Variants of a minibinder against Idiomarina plastocyanin

The target is plastocyanin from Idiomarina.

Target sequence: MKRFFVGVFFMVSAVQNVVADTVRVEVVAADGQPLVNAALLIEREKPSVKVPGQSAVVDQVDKQFTPTVSAVEPGTDVVFPNSDNIRHHVYSFSAAKNFELKLYSDKEKPSVNFDKAGIVTLGCNIHDQMVAYVLVSDEYDVAVTNEQGIAELNLEEREPPAEIKVWHYWMGDELSKAQSVQLTSDSGKLTAQVQVSPPVQKDKEPSRLEQRFNRRGN

Starting binder sequence: MEEELEALAEALIERGGTDDEWDALYNLVDAAPVTPGFRLYFYFALYENSGSERVRRRLFARN

All structures and binding effects described here are computed by a model that assesses predicted interfaces; none is measured.

Round 1. Y41W replaces a tyrosine in binder helix 3 that rests against target D128, E210 and F213 and hydrogen-bonds to the E210 backbone. Computed binding is essentially unchanged, and the starting design remains the baseline. The tryptophan keeps these neighbours and also reaches target L209, but the backbone hydrogen bond disappears, as does the one between binder E6 and target S207. The added nonpolar contact may roughly offset the lost polar ones.

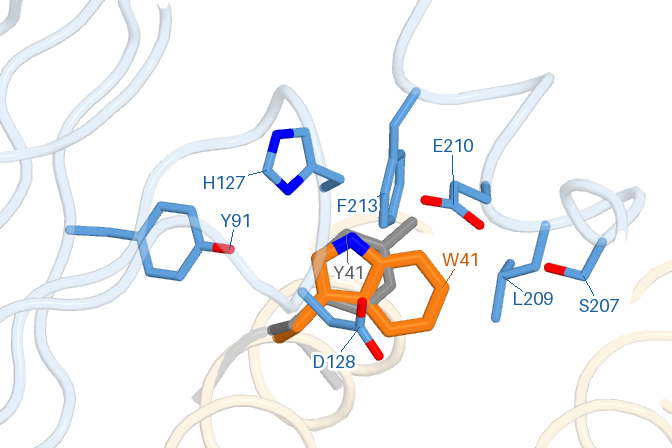
Y41W is shown with the old side chain in gray, the new one in orange and target residues, including D128, S207, L209, E210 and F213, in blue. Here and below, any dashes link polar atoms that lie close in one sampled model; only those that persist from model to model count as bonds in the text.

Round 2. E10Q+L59Y alters two binder helices. E10, in helix 1, lies against target R208 and L209 and hydrogen-bonds to the L209 backbone; L59, in helix 4, contacts target F93 and bonds through its own backbone to target N98. The pair comes out behind in the prediction and is dropped. The model cannot place this variant reliably on the target, so its contacts are unknown. Either the loss of charge near R208 or a bulkier ring beside F93 could be responsible.

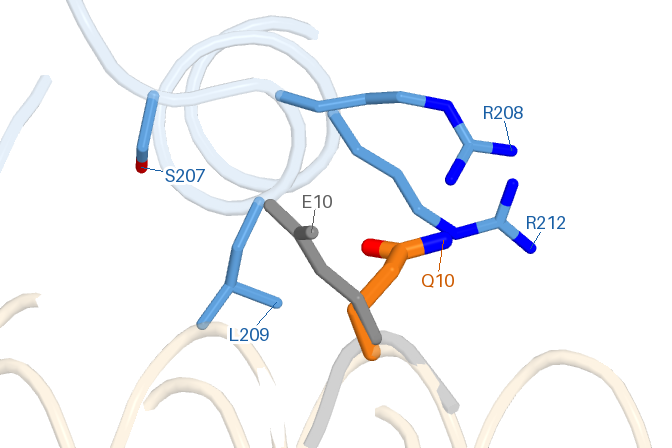
E10Q is shown near target S207, R208, L209 and R212, with the variant superimposed on the baseline pose.

Round 3. L59K puts a lysine in place of the helix 4 leucine that sits against target F93 and shares a main-chain hydrogen bond with target N98. The predicted effect is negative, and the leucine stays. No dependable binding geometry emerges for the variant. Because lysine could in principle make the same main-chain bond, the likelier cause is the side chain: a flexible, charged group is a poorer partner for a phenyl ring than a compact hydrocarbon.

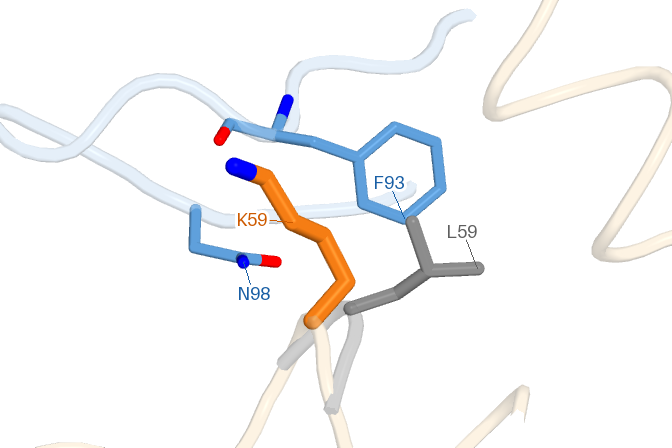
L59K is overlaid on the baseline pose beside target F93 and N98.

Round 4. E10W+N49K replaces the helix 1 glutamate that contacts target R208 and L209, together with a helix 3 asparagine that hydrogen-bonds to target R216. The variant is level with the baseline by the score and is not carried forward. W10 now lies against target R212 and K49 against target F213, and neither keeps its predecessor's hydrogen bond. Binder Y41 gains target N125, while binder T35 leaves target P199 and binder P36 leaves target G172 and D173. The interface appears to trade one set of contacts for another, although opposing effects of the two changes could also be cancelling.

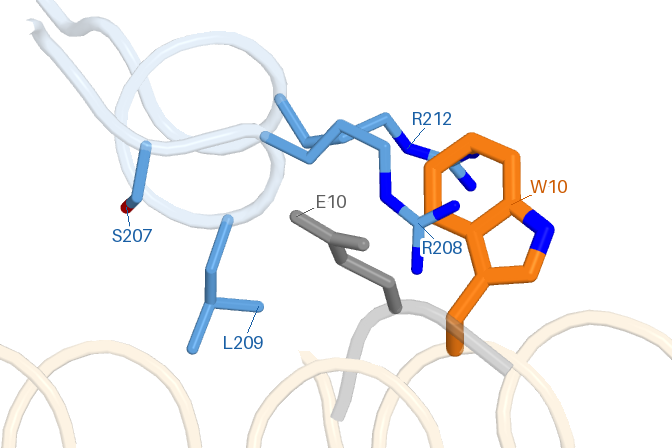
E10W is shown with target S207, R208, L209 and R212.

Round 5. E6Q removes the charge from a helix 1 residue that hydrogen-bonds to target S207 and leans on target L209. The predicted effect is neutral, so the baseline keeps E6. Glutamine reproduces both interactions. This suggests that the length and hydrogen-bonding ability of the side chain are sufficient here, with little net contribution from its charge.

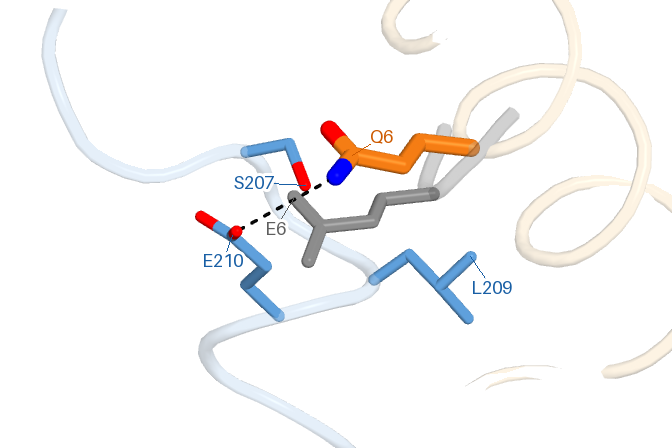
E6Q appears alongside target S207, L209 and E210.

Round 6. N49L+F60K exchanges the helix 3 asparagine bonded to target R216 and a helix 4 phenylalanine that lies against target F93 and N98. Computed binding goes up sharply, and the double variant becomes the baseline. L49 gives up the hydrogen bond and settles against target R212, while K60 only grazes N98. Leucine plausibly suits the hydrocarbon stretch of the arginine side chain, and it favours a helix more than asparagine does. Lysine may be more comfortable than phenylalanine at the edge of the interface. Since the changes arrive together, the gain cannot be assigned to either one.

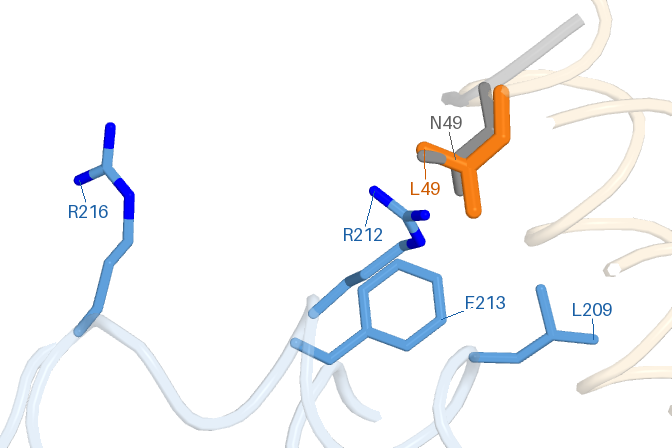
N49L is shown among target L209, R212, F213 and R216.

Round 7. N63I changes the binder's last residue, a loop asparagine in only glancing contact with target A95 and K116. The variant is markedly inferior by the score, and N63 is retained. Its placement on the target is too uncertain to give contacts for the isoleucine. A hydrophobic, branched side chain may be ill suited to a chain end near a charged target residue, but the faint contacts of N63 do not explain so large a loss.

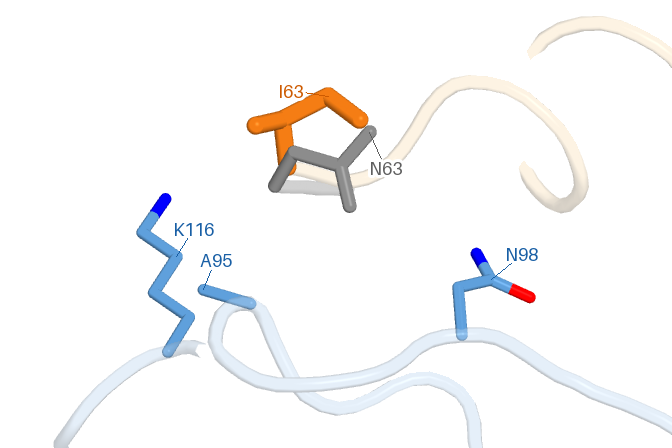
N63I is shown with target A95, N98 and K116.

Round 8. R62Q shortens and neutralises the neighbouring loop residue of the binder, an arginine that lies along target F93 and hydrogen-bonds to its backbone. The predicted effect is strongly negative, and the change is discarded. Again the model settles on no trustworthy arrangement of the complex. Arginine combines long reach with a flat, charged group that donates hydrogen bonds, and glutamine probably cannot supply the packing and the backbone bond at once.

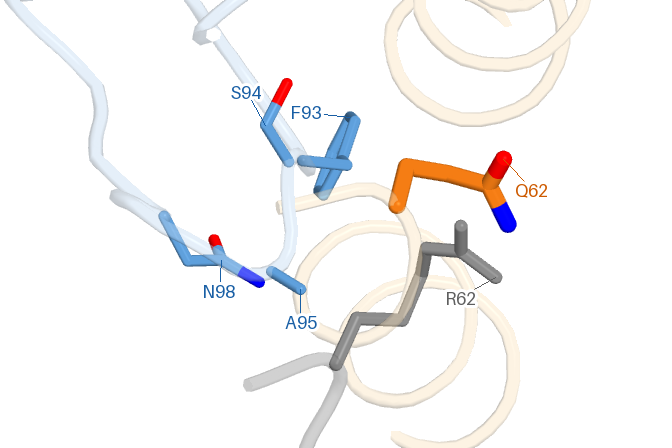
R62Q is shown near target F93, S94, A95 and N98, with the variant placed on the baseline pose.

Round 9. In E2H+L40F, the first change affects a helix 1 glutamate close to the similarly charged target D128. The second affects a helix 3 leucine that contacts target Y91, S92, F93, T121 and L122. The prediction puts the variant about even with the baseline, which stands. H2 has no consistent target partner, and F40 meets target Y91, F93 and G123. Binder E14 switches its salt bridge from target R208 to R212, binder R39 pairs with target D173, and binder P36 reaches target Y169. Meanwhile binder F44 loses target H89, and binder E48 moves away from target E100. Relief of charge repulsion may be balanced by the cost of fitting a ring at position 40, though the two effects are not separated.

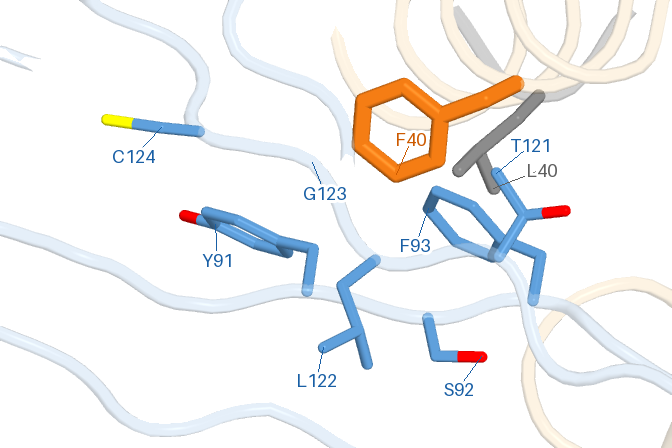
L40F is shown against target Y91, S92, F93 and the stretch from T121 to C124.

Round 10. F42M substitutes methionine for a helix 3 phenylalanine whose target partner is L209. The variant comes out ahead in the prediction and is adopted as the baseline. M42 still contacts L209, and a salt bridge appears between binder E48 and target R216. A slimmer, more flexible side chain may fit around the leucine more easily while remaining nonpolar, perhaps letting the helix adjust its seating.

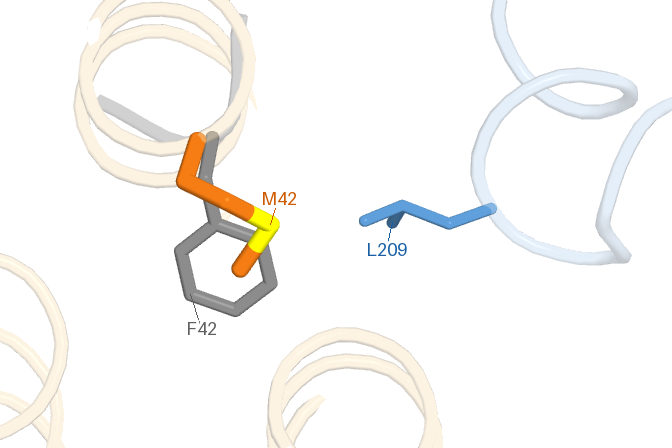
F42M is shown next to target L209.

Round 11. L40A trims to a methyl group the helix 3 leucine that sits on target Y91, S92, F93, T121 and L122. Computed binding goes up, and the alanine joins the baseline. A40 only brushes Y91, F93 and T121. Elsewhere, binder E10 regains its packing and backbone hydrogen bond with target L209, binder E6 now lies near target D128 instead of E210, and binder Y41 loses its packing against target L209 and E210. Since the gain accompanies less contact at position 40, a small residue there may allow the rest of the binder to sit more favourably.

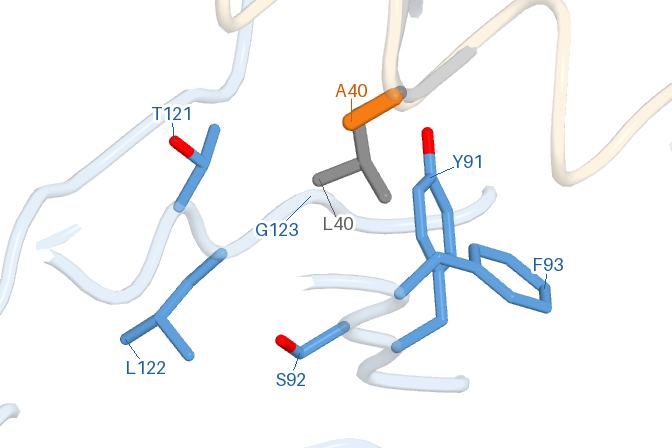
L40A is shown facing target Y91, S92, F93, T121, L122 and G123.

Round 12. K60E reverses the charge of the helix 4 lysine, which lightly touches target N98 and E100 in the current baseline. By the score the variant is inferior, so K60 is kept. The glutamate retains only a marginal contact with N98. Electrostatics offers a likely reason, since target E100 would attract a lysine and repel a glutamate even without close packing.

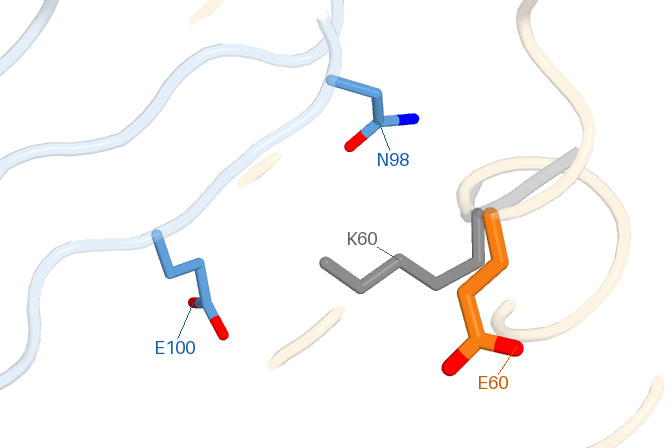
K60E appears with target N98 and E100.

Round 13. R39S replaces a helix 3 arginine that forms a salt bridge with target D173 in the starting design but only skims it in the baseline. Computed binding goes down, and the arginine remains. Serine makes no persistent contact with the target, although binder Y41 recovers its packing against target L209 and E210. The loss suggests that even a loose attraction to D173 is useful, and a short, neutral side chain cannot provide it.

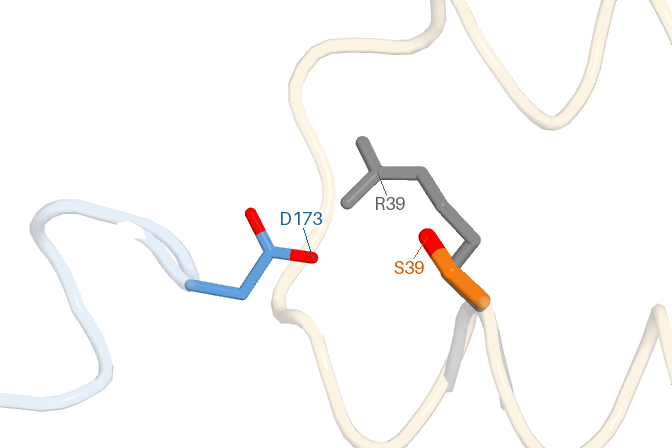
R39S is shown with target D173.

Round 14. A40E+F44W enlarges two residues a turn apart on binder helix 3. A40 is in slight contact with target Y91, F93 and T121, while F44 nestles among target H89, Y91, F93, N125 and F213. The combination falls behind in the prediction and is set aside. E40 presses against target Y91, S92, F93 and T121 and hydrogen-bonds to the F93 backbone. W44 keeps the phenylalanine's partners except N125, and binder E48 gains contact with target F213. Partly burying a carboxylate may cost more than the new bond returns, or the larger ring may fit less well; this round cannot distinguish the two.

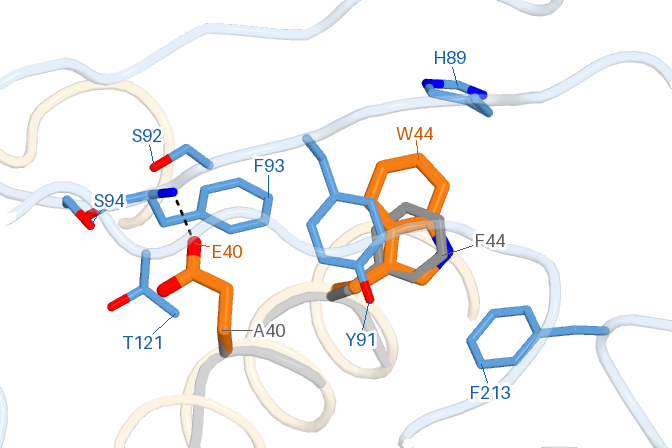
A40E+F44W is shown with target residues including H89, Y91, F93, T121 and F213.

Round 15. E3G+L49V changes a helix 1 glutamate that has no regular target partner and the helix 3 leucine that rests on target R212 and F213. Computed binding holds roughly steady, and neither change is taken up. G3 likewise has no regular partner, and V49 keeps F213 but no longer reaches R212. Binder Y41, A45 and E48 gain contacts with target E210, L209 and F213, respectively. A smaller hydrophobic residue thus seems tolerated at position 49, possibly because neighbouring residues make up the difference.

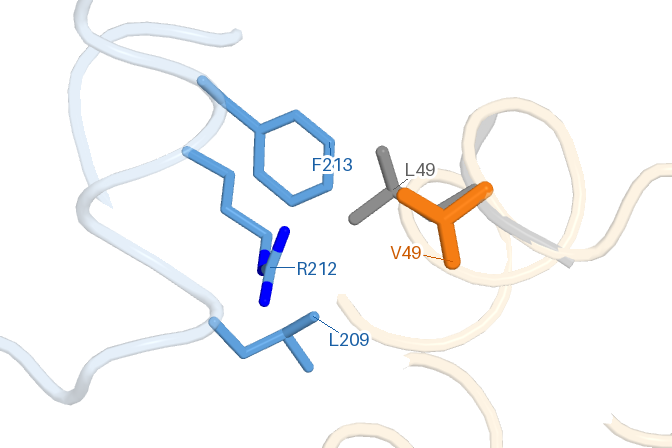
L49V is shown beside target L209, R212 and F213.

The best design overall is the baseline set in round 11. It carries L40A+F42M+N49L+F60K, comes out far ahead of the starting design in the prediction, and has a confidently modelled interface.

Final binder sequence: MEEELEALAEALIERGGTDDEWDALYNLVDAAPVTPGFRAYMYFALYELSGSERVRRRLKARN

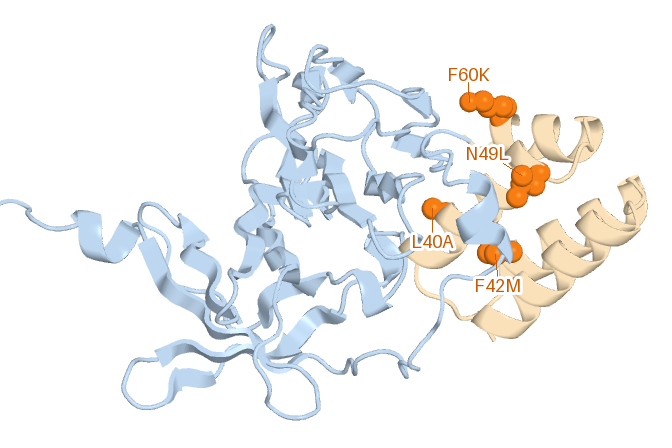
The final complex is shown with the target in pale blue, the binder in pale orange and the side chains of L40A+F42M+N49L+F60K as orange spheres.

Against this target, the predictions favour a binder that covers two largely nonpolar patches, one around target Y91 and F93 and the other around target L209 and F213. Binder F44 spans both with its aromatic ring. Binder Y43, Y47, L59 and R62 surround target F93, with leucine preferred to lysine at 59 and arginine strongly preferred to glutamine at 62. Binder A9, Y41, M42, A45 and L49 cover the second patch. There, methionine is favoured over phenylalanine at 42, tyrosine or tryptophan serves at 41, and the best-ranked designs have leucine or valine at 49. Binder P36 and I13 extend the packing toward target Y133 and R212, respectively, although, like several of the other positions, they are never varied.

Around this core, the predictions favour a small residue at binder position 40, positive side chains at 39 and 60 near target D173 and E100, and the polar asparagine at 63. In the final model, binder E6, E10 and E14 form salt bridges with the basic group of target K204, R208 and R212, though glutamine does as well at 6 in the starting design. The changes to avoid are lysine at 59, glutamate at 60, isoleucine at 63 and loss of the arginine at 39 or 62, along with the pairs E10Q+L59Y and A40E+F44W. No variant that introduces a larger aromatic residue improves computed binding, so fit and well-placed charge appear to matter more here than added bulk.